An arginine on a helix of the target stands out at this site, held by two acidic side chains of the binder and flanked by two of its leucines. The target is a RelE/ParE family toxin of a type II toxin-antitoxin system from Pseudonardiales' order of actinobacteria, properly Pseudonocardiales, and the binder is a 120-residue nanobody. Every structure and binding outcome here is computed, not measured.

Target sequence: MTYKIEVDPEARDQIRGLPPALLNALGEVMSMLELTPWHGAPFVAANPDGSVRQIVFGHGGTTVVVYMILEHQLRVDVLKVMWVG

Starting nanobody: EVQLVESGGGLVQPGGSLRLSCAASGFTLGNTEMAWFRQAPGKEREFVAESSPFWSPRYGASVVGRFTMSRDDSKNTVYLQMNSLRAEDTAVYYCAALPLGTGSTDYQYWGQGTLVTVSS

Here is the predicted structure of the unmutated complex.
């Protein structure tokens, strides 16, 4: 069972701006989102079962993917990719 | 030198199908967004399809459900399968590339185009 990955326009622009060192790590994150998106941490800690999740990646934890799981549609919408660089 | 060479255009009847190819050289498809655009005479260039290494293919509203974009990394080539063709699909079709990780957010490389004519 795999999830379809959709990416909001803002997140597409953010991915296009990533340095090359982060592209392989992003690929691994996207593979996880296709298979096990619920493994990400809740975006709001007070809502641990919430569908908005986050994953920190990159050396030193410099990049965050924020996404929403639409379980009934087997879809993940990537909302933001934030790089502190 | 980066080059994109489109092929497969031609004359086809309404309701027919064509498969366009875009052979890339000077880079590998890997972490590259590839796209198809088209331009009909007297009209502005129109987005048709996009293939990304990170998300599902996207399509323009006028072609969704009829066109399918794919890639073959072993041949360094992307394809556009065009089904249920209509007269309004008549255009020059261009392949474009945006290599990721270069700082650019716009397509940097463009082919010369291949003509598709849909006519009785």
């Amino acid at each position: 069972m795999t999830y379809k990955i959709e990416v909001d326009p803002e997140a597409r622009d953010q991915i296009r701006g990533l340095p090359p060192a982060l592209l392989n790590a992003l690929g691994e994150v996207m593979s996880m989102l296709e298979l096990t998106p619920w493994h990400g941490a809740p975006f709001v800690a007070a809502n641990p079962d919430g569908s908005v999740r986050q994953i920190v990646f990159g050396h030193g934890g410099t990049t965050v993917v924020v996404y929403m799981i639409l379980e009934h549609q087997l879809r993940v919408d990537v909302l933001k990719v934030m790089w502190v660089g | 030198e980066v080059q994109l060479v489109e092929s497969g255009g031609g004359l086809v009847q309404p309701g027919g199908s064509l498969r366009l190819s875009c052979a890339a050289s000077g880079f590998t498809l890997g972490n590259t967004e590839m796209a198809w655009f088209r331009q009909a005479p007297g009209k502005e260039r129109e987005f048709v399809a996009e293939s990304s290494p990170f998300w599902s293919p996207r399509y323009g509203a006028s072609v969704v459900g009829r066109f399918t974009m794919s890639r073959d990394d072993s041949k360094n080539t992307v394809y556009l399968q065009m089904n249920s063709l209509r007269a309004e699909d008549t255009a020059v079709y261009y392949c474009a590339a945006l290599p990721l990780g270069t700082g650019s957010t716009d397509y940097q490389y463009w082919g010369q185009g291949t003509l598709v004519t849909v006519s009785s």

Residues are numbered sequentially along each chain, not by an antibody scheme. The arginine is target R16, which forms salt bridges with binder E33 and E50 and lies against L98 and L100. In the binder's CDR2, F54 covers target I15, L23, L26, G27 and M30, while W55 rests on target V7, R12 and I15. Binder S56 hydrogen-bonds to the backbone of target I5, on a strand. Each step edits the best design so far, called the reference.

Is complex formation with the target favoured or disfavoured by E33D/D106T?

Prediction: Favoured, and both edits enter the reference. In CDR1, the shorter D33 keeps the salt bridge to target R16 but no longer packs against it. Binder W55 now reaches that arginine, while N31 leaves target L23. Position 106 in CDR3 makes no lasting contact before or after. Charge seems to matter more than length at 33, though either edit could account for the gain.

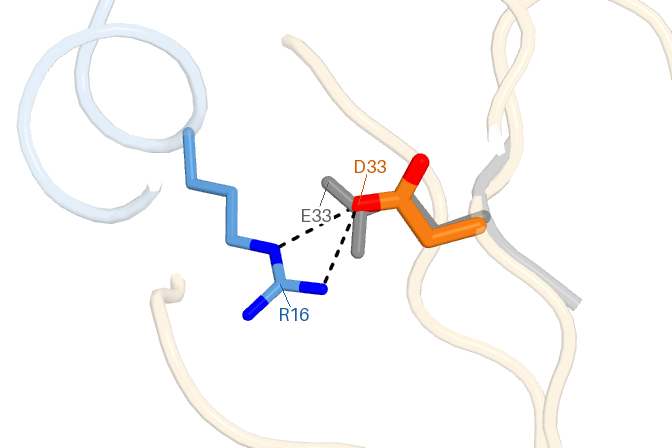
E33D beside target R16, with the old side chain gray, the new one orange and target residues blue. The close-ups each come from a single predicted structure, whose polar contacts are dashed; a bond that most other predictions lack is treated as absent in the text.

What is the net effect on binding when the reference takes on G101Y/T105Q?

Prediction: A large net loss. In the reference's CDR3, G101 grazes target R16, L18, P20 and L23, and T105 leans on R16. The variant cannot be placed reliably on the target. A tyrosine may not fit where glycine sat so near the surface, but the longer glutamine could also be responsible.

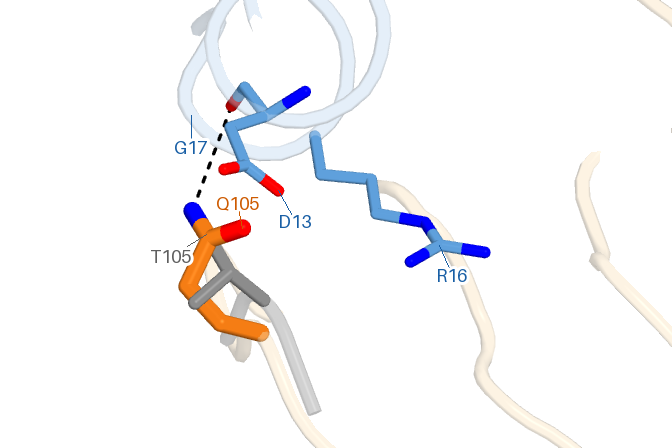
T105Q with target D13, R16 and G17.

Is binding to the target worse or better with W55E/R58D?

Prediction: Far worse. Binder R58 lies against target R12, so an acid there might seem a way to turn repulsion into attraction. However, the other edit removes the tryptophan covering target V7, R12, I15 and R16, and no dependable complex emerges. Putting a carboxylate on that partly nonpolar patch is plausibly costly.

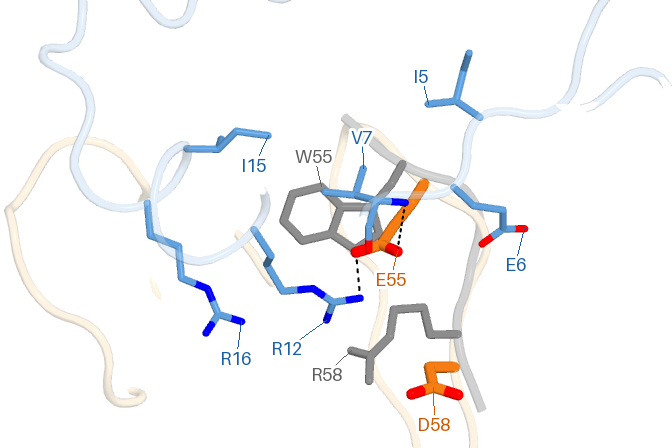
W55E and R58D with target V7, R12, I15 and R16.

Does L98F/S104P cost us anything in binding to the target?

Prediction: Yes, a great deal. In CDR3, F98 lies against target R16 as the leucine did, P104 loses the serine's faint touch on it, and binder Y107 gains a hydrogen bond to it. These contacts do not explain the loss. Proline's restricted backbone or the larger ring may strain the loop.

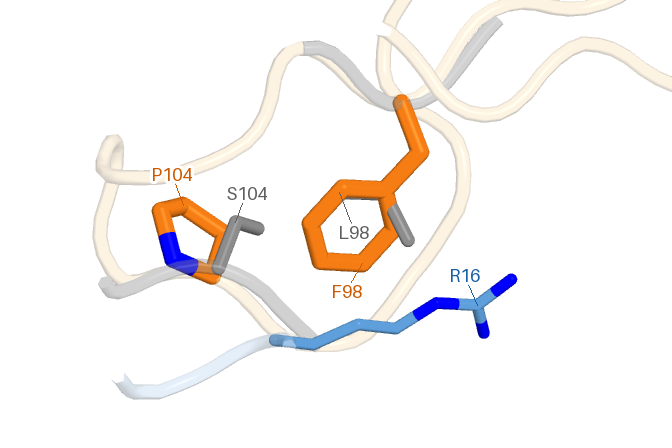
L98F and S104P around target R16.

Is binding to the target enhanced by the T32I/W55Y variant?

Prediction: Yes, enhanced, and both edits are carried forward. Y55 keeps the tryptophan's contacts with target V7, R12 and I15, and trades R16 for I5. Binder T105 gains a backbone hydrogen bond with target R16, binder N31 returns to target L23, and binder S56 comes away from target K4. The smaller ring may fit better between strand and helix. I32 in CDR1 has no regular contact with the target, but could contribute by shaping its loop.

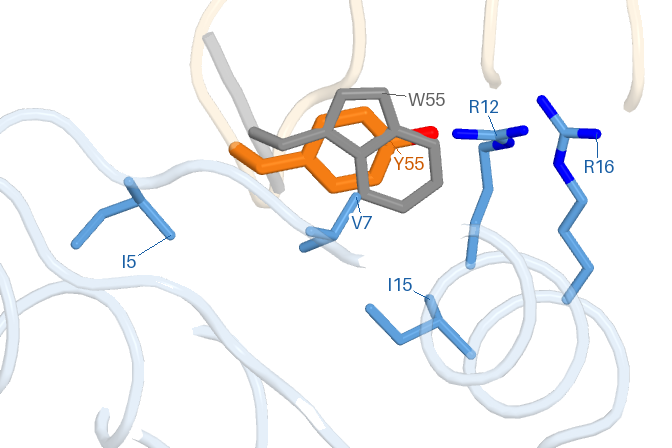
W55Y among target I5, V7, R12, I15 and R16.

Is complex formation favoured or disfavoured by S104R/Y107I?

Prediction: Strongly disfavoured. Both original CDR3 residues only brush target R16, yet the variant finds no convincing position on the target. A new positive charge near that arginine may be repelled, or the loop may need Y107 for its shape.

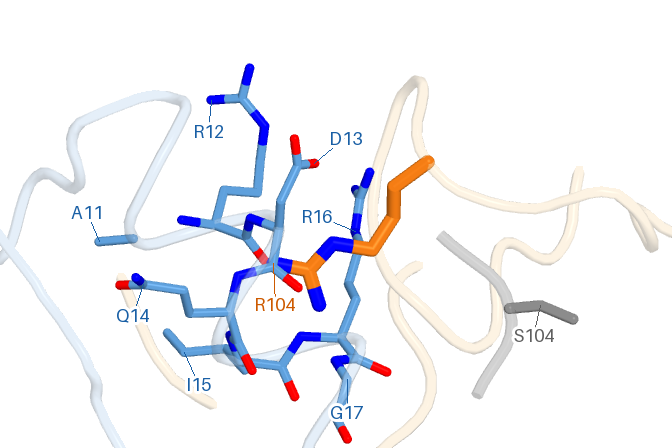
S104R, laid onto the earlier design's pose, with target R12, D13, R16 and G17.

What is the net effect on binding of altering the reference to S104I/T105M?

Prediction: Essentially no net effect, so the reference stays. I104 skims target R16 as the serine did. M105 spreads over target D13, R16 and G17 but lacks the threonine's backbone hydrogen bond, and binder S56 regains target K4. Wider packing may roughly repay the lost bond.

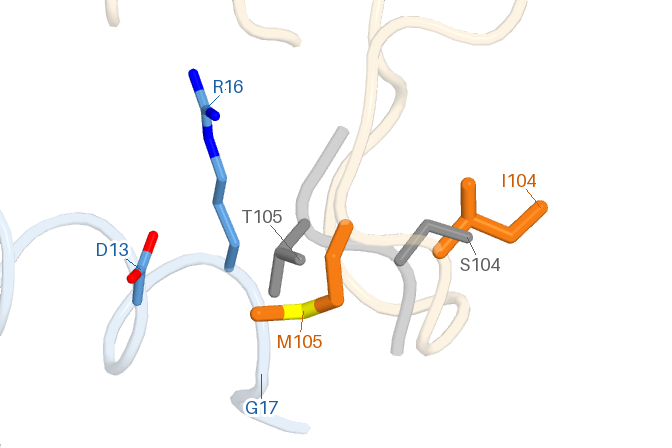
T105M and S104I with target D13, R16 and G17.

Is binding worse or better with Y55W/R58Y?

Prediction: Much worse. In the reference, Y55 sits on target I5, V7, R12 and I15, with R58 also against target R12; the variant's placement is too uncertain to read. Tryptophan served at 55 in earlier designs, so suspicion falls on R58Y, or on crowding between two large rings.

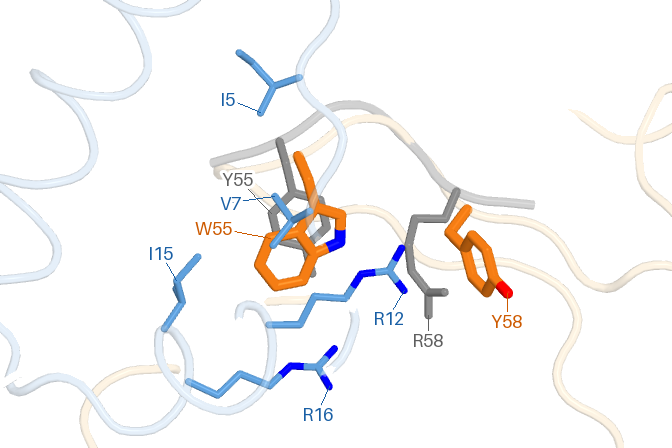
Y55W and R58Y with target I5, V7, R12 and I15.

Does E50Q/R58Y cost us anything in binding?

Prediction: Yes, the cost is heavy. In CDR2, Q50 offers target R16 a hydrogen bond in place of a salt bridge, and binder T105 loses its hold on the same arginine. Y58 packs against target R12 and hydrogen-bonds to it, ending the like-charge pairing. That looks helpful and points to the lost acid as the cause, although both variants carrying R58Y fare badly.

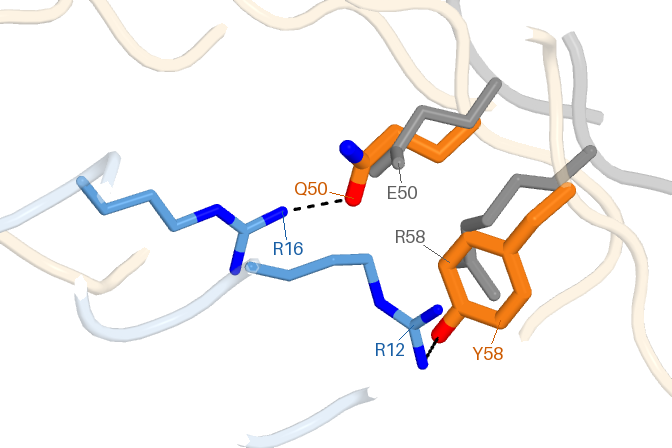
R58Y and E50Q with target R12 and R16.

Is binding enhanced by the Y55S/G103D variant?

Prediction: No, greatly diminished. S55 reaches only target V7, giving up I5, R12 and I15. In CDR3, D103 loses the glycine's light touch on target R16, and T105 stops packing there. New hydrogen bonds, from binder N31 to target N24 and between the backbones of binder G101 and target R16, apparently cannot compensate. The missing ring is a likely cause.

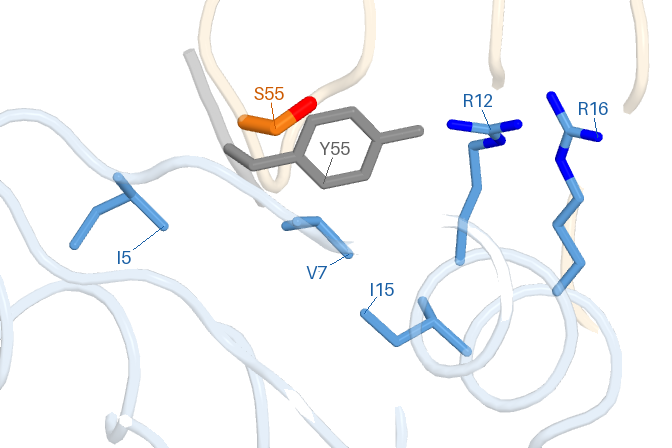
Y55S with target I5, V7, R12 and I15.

Is formation of the complex favoured or disfavoured by F54L/S56G?

Prediction: Disfavoured by a wide margin. L54 only skims target I15, L23, L26, G27 and M30, where the phenylalanine sat snugly. G56 keeps the backbone pairing with target I5 but loses the serine's additional hydrogen bond. Binder N31, Y55 and T105 also shed contacts. Since target G27 has no side chain, it probably leaves a hollow that a flat ring fills better than leucine, though a more flexible CDR2 may share the blame.

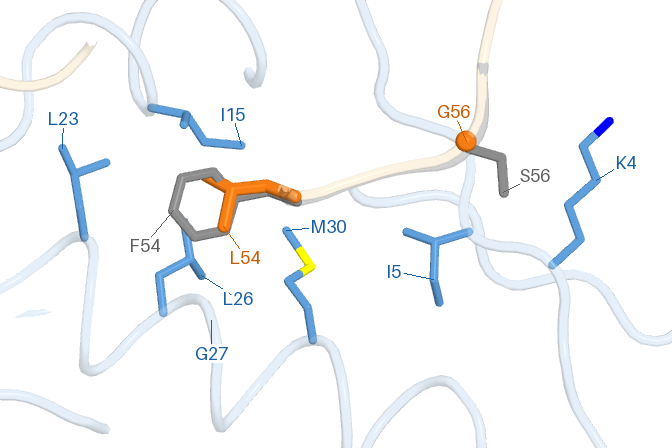
F54L and S56G with target I5, I15, L23, L26, G27 and M30.

What is the net effect on binding when F54H/L98Y is introduced?

Prediction: A steep net loss, with no trustworthy bound arrangement. Histidine keeps a ring at 54, but a smaller, polar one that is probably ill suited to the target's hydrophobic patch. Tyrosine also adds bulk where binder L98 met target R16, so the two effects cannot be separated.

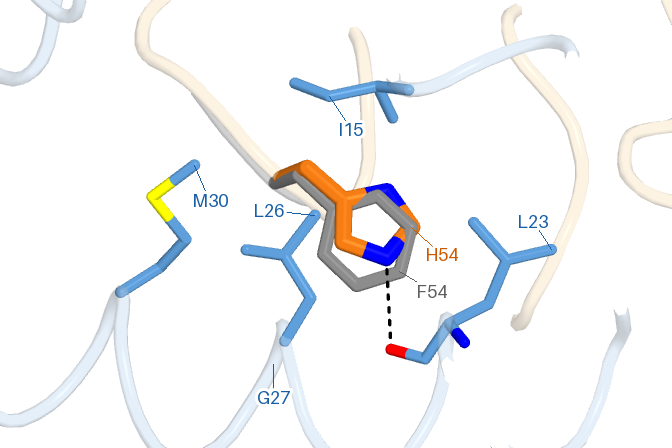
F54H with target I15, L23, L26, G27 and M30.

Is binding to the target worse or better with D33Y/R58Q?

Prediction: Far worse. Y33 lies against target R16 but cannot replace the aspartate's salt bridge. Q58 stays on target R12 and adds packing and a hydrogen bond to the backbone at target V7. Meanwhile binder F54 slips off target I15 and M30, binder Y55 picks up M30, and binder N31 leaves target L23. The lost charge pair and the disturbed ring plausibly outweigh the new contacts.

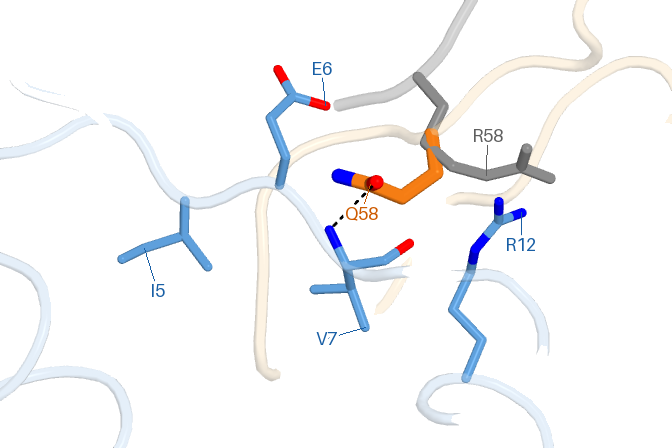
R58Q with target I5, E6, V7 and R12.

Is there any cost in binding from F54P/Y107F?

Prediction: Yes, a severe one, and the variant has no clear docking position. Proline removes the ring that covered the patch around target L23 and constrains the CDR2 backbone. This seems more disruptive than taking the hydroxyl from binder Y107, which hardly reaches target R16.

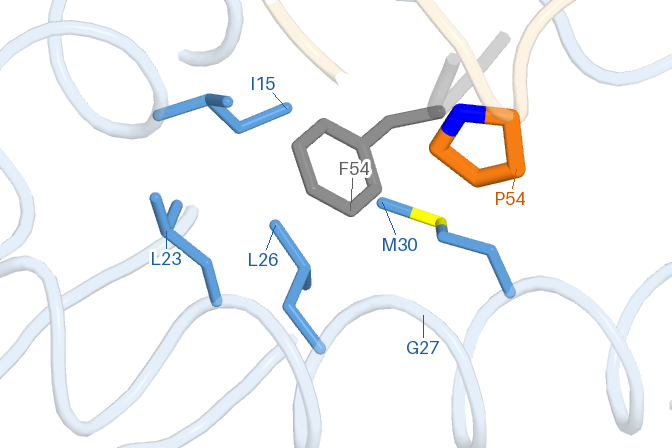
F54P, laid onto the earlier design's pose, with target I15, L23, L26, G27 and M30.

Does the F54A/S56F variant enhance binding to the target?

Prediction: No, binding is sharply diminished. Without a reliable model of this complex, the reasons must be inferred from the reference. Alanine would leave most of the hydrophobic patch uncovered, and phenylalanine at 56 would put bulk where the serine hydrogen-bonds to target I5. A ring further along the loop does not appear to substitute for F54.

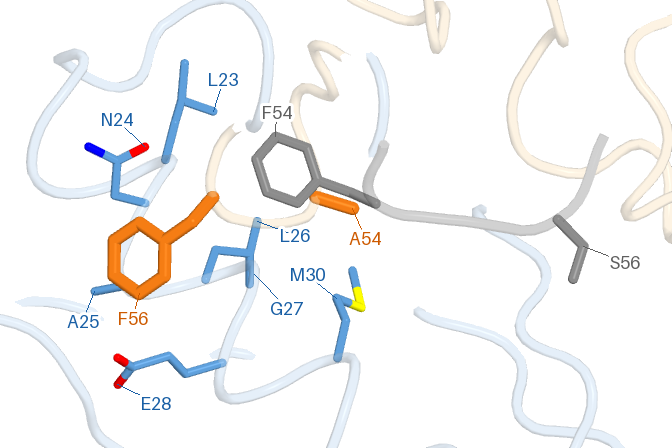
F54A and S56F with target L23, L26, G27 and M30.

Is complex formation favoured or disfavoured by N31H/F54V?

Prediction: Heavily disfavoured. Both original residues touch target L23, from CDR1 and CDR2 respectively, and the variant settles into no credible pose. Valine is nonpolar but short and branched, so hydrophobicity alone may be insufficient at 54. The histidine's share is unknown.

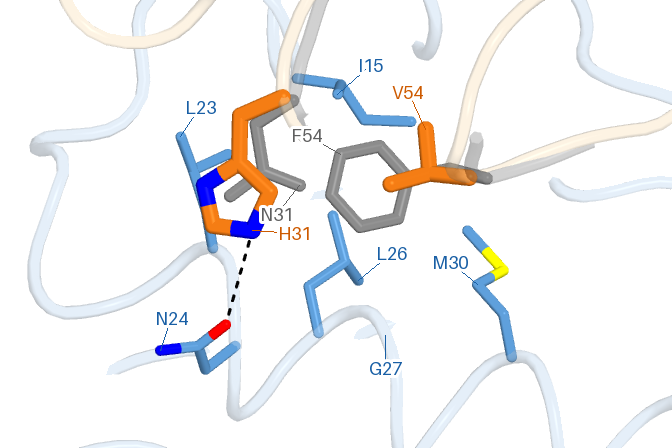
F54V and N31H with target I15, L23, N24, L26 and M30.

What is the net effect on binding of changing the reference by Y55E/Y107Q?

Prediction: A large net loss, and the bound geometry is again uncertain. Glutamate replaces the ring lying on target I5, V7, R12 and I15, while glutamine replaces a tyrosine at the fringe of target R16. As with W55E/R58D, any attraction to target R12 seems unable to repay the lost nonpolar packing, though the second edit may also matter.

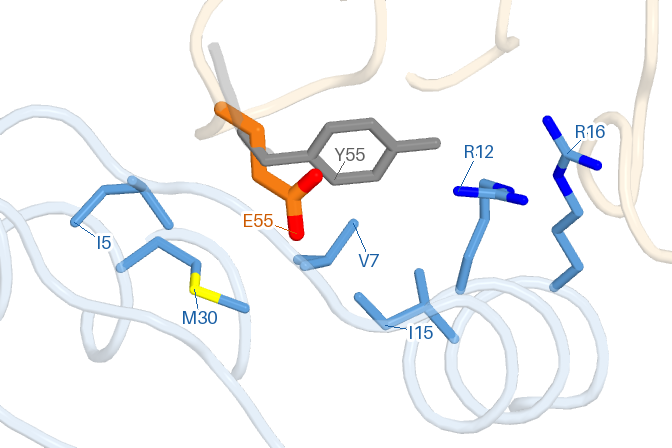
Y55E, laid onto the earlier design's pose, with target I5, V7, R12 and I15.

The best design overall is T32I/E33D/W55Y/D106T. It is predicted to bind far better than the starting nanobody, with moderate confidence in the modelled interface.

Final nanobody: EVQLVESGGGLVQPGGSLRLSCAASGFTLGNIDMAWFRQAPGKEREFVAESSPFYSPRYGASVVGRFTMSRDDSKNTVYLQMNSLRAEDTAVYYCAALPLGTGSTTYQYWGQGTLVTVSS

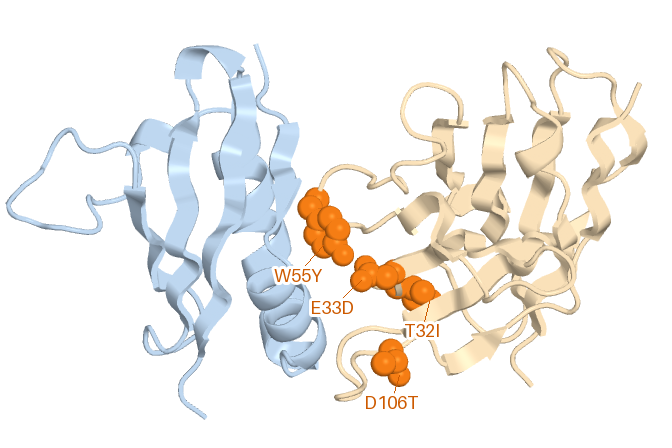
The whole final complex, with the target pale blue, the binder pale orange and the side chains that differ from the start as orange spheres.

The predictions favour a binder that surrounds target R16 with acids at 33 and 50, leucines at 98 and 100, and a contact from 105, where threonine serves and methionine appears tolerated. They also favour two aromatic residues in CDR2: phenylalanine at 54 on the helical patch around target G27, and tyrosine or tryptophan at 55 between the target's strand and helix, with tyrosine in the best design. A small serine at 56 pairs with the backbone of target I5. Binder R58 is best kept despite its nearness to target R12, since every variant replacing it is predicted to bind far worse.

Because the edits come in pairs, each single-position preference is an inference. With that caution, the predictions argue against neutralising either acid, putting smaller or polar residues at 54, removing the ring at 55, and adding aromatic bulk at 98 or 101. At 104, isoleucine appears tolerated, while proline and arginine are best avoided.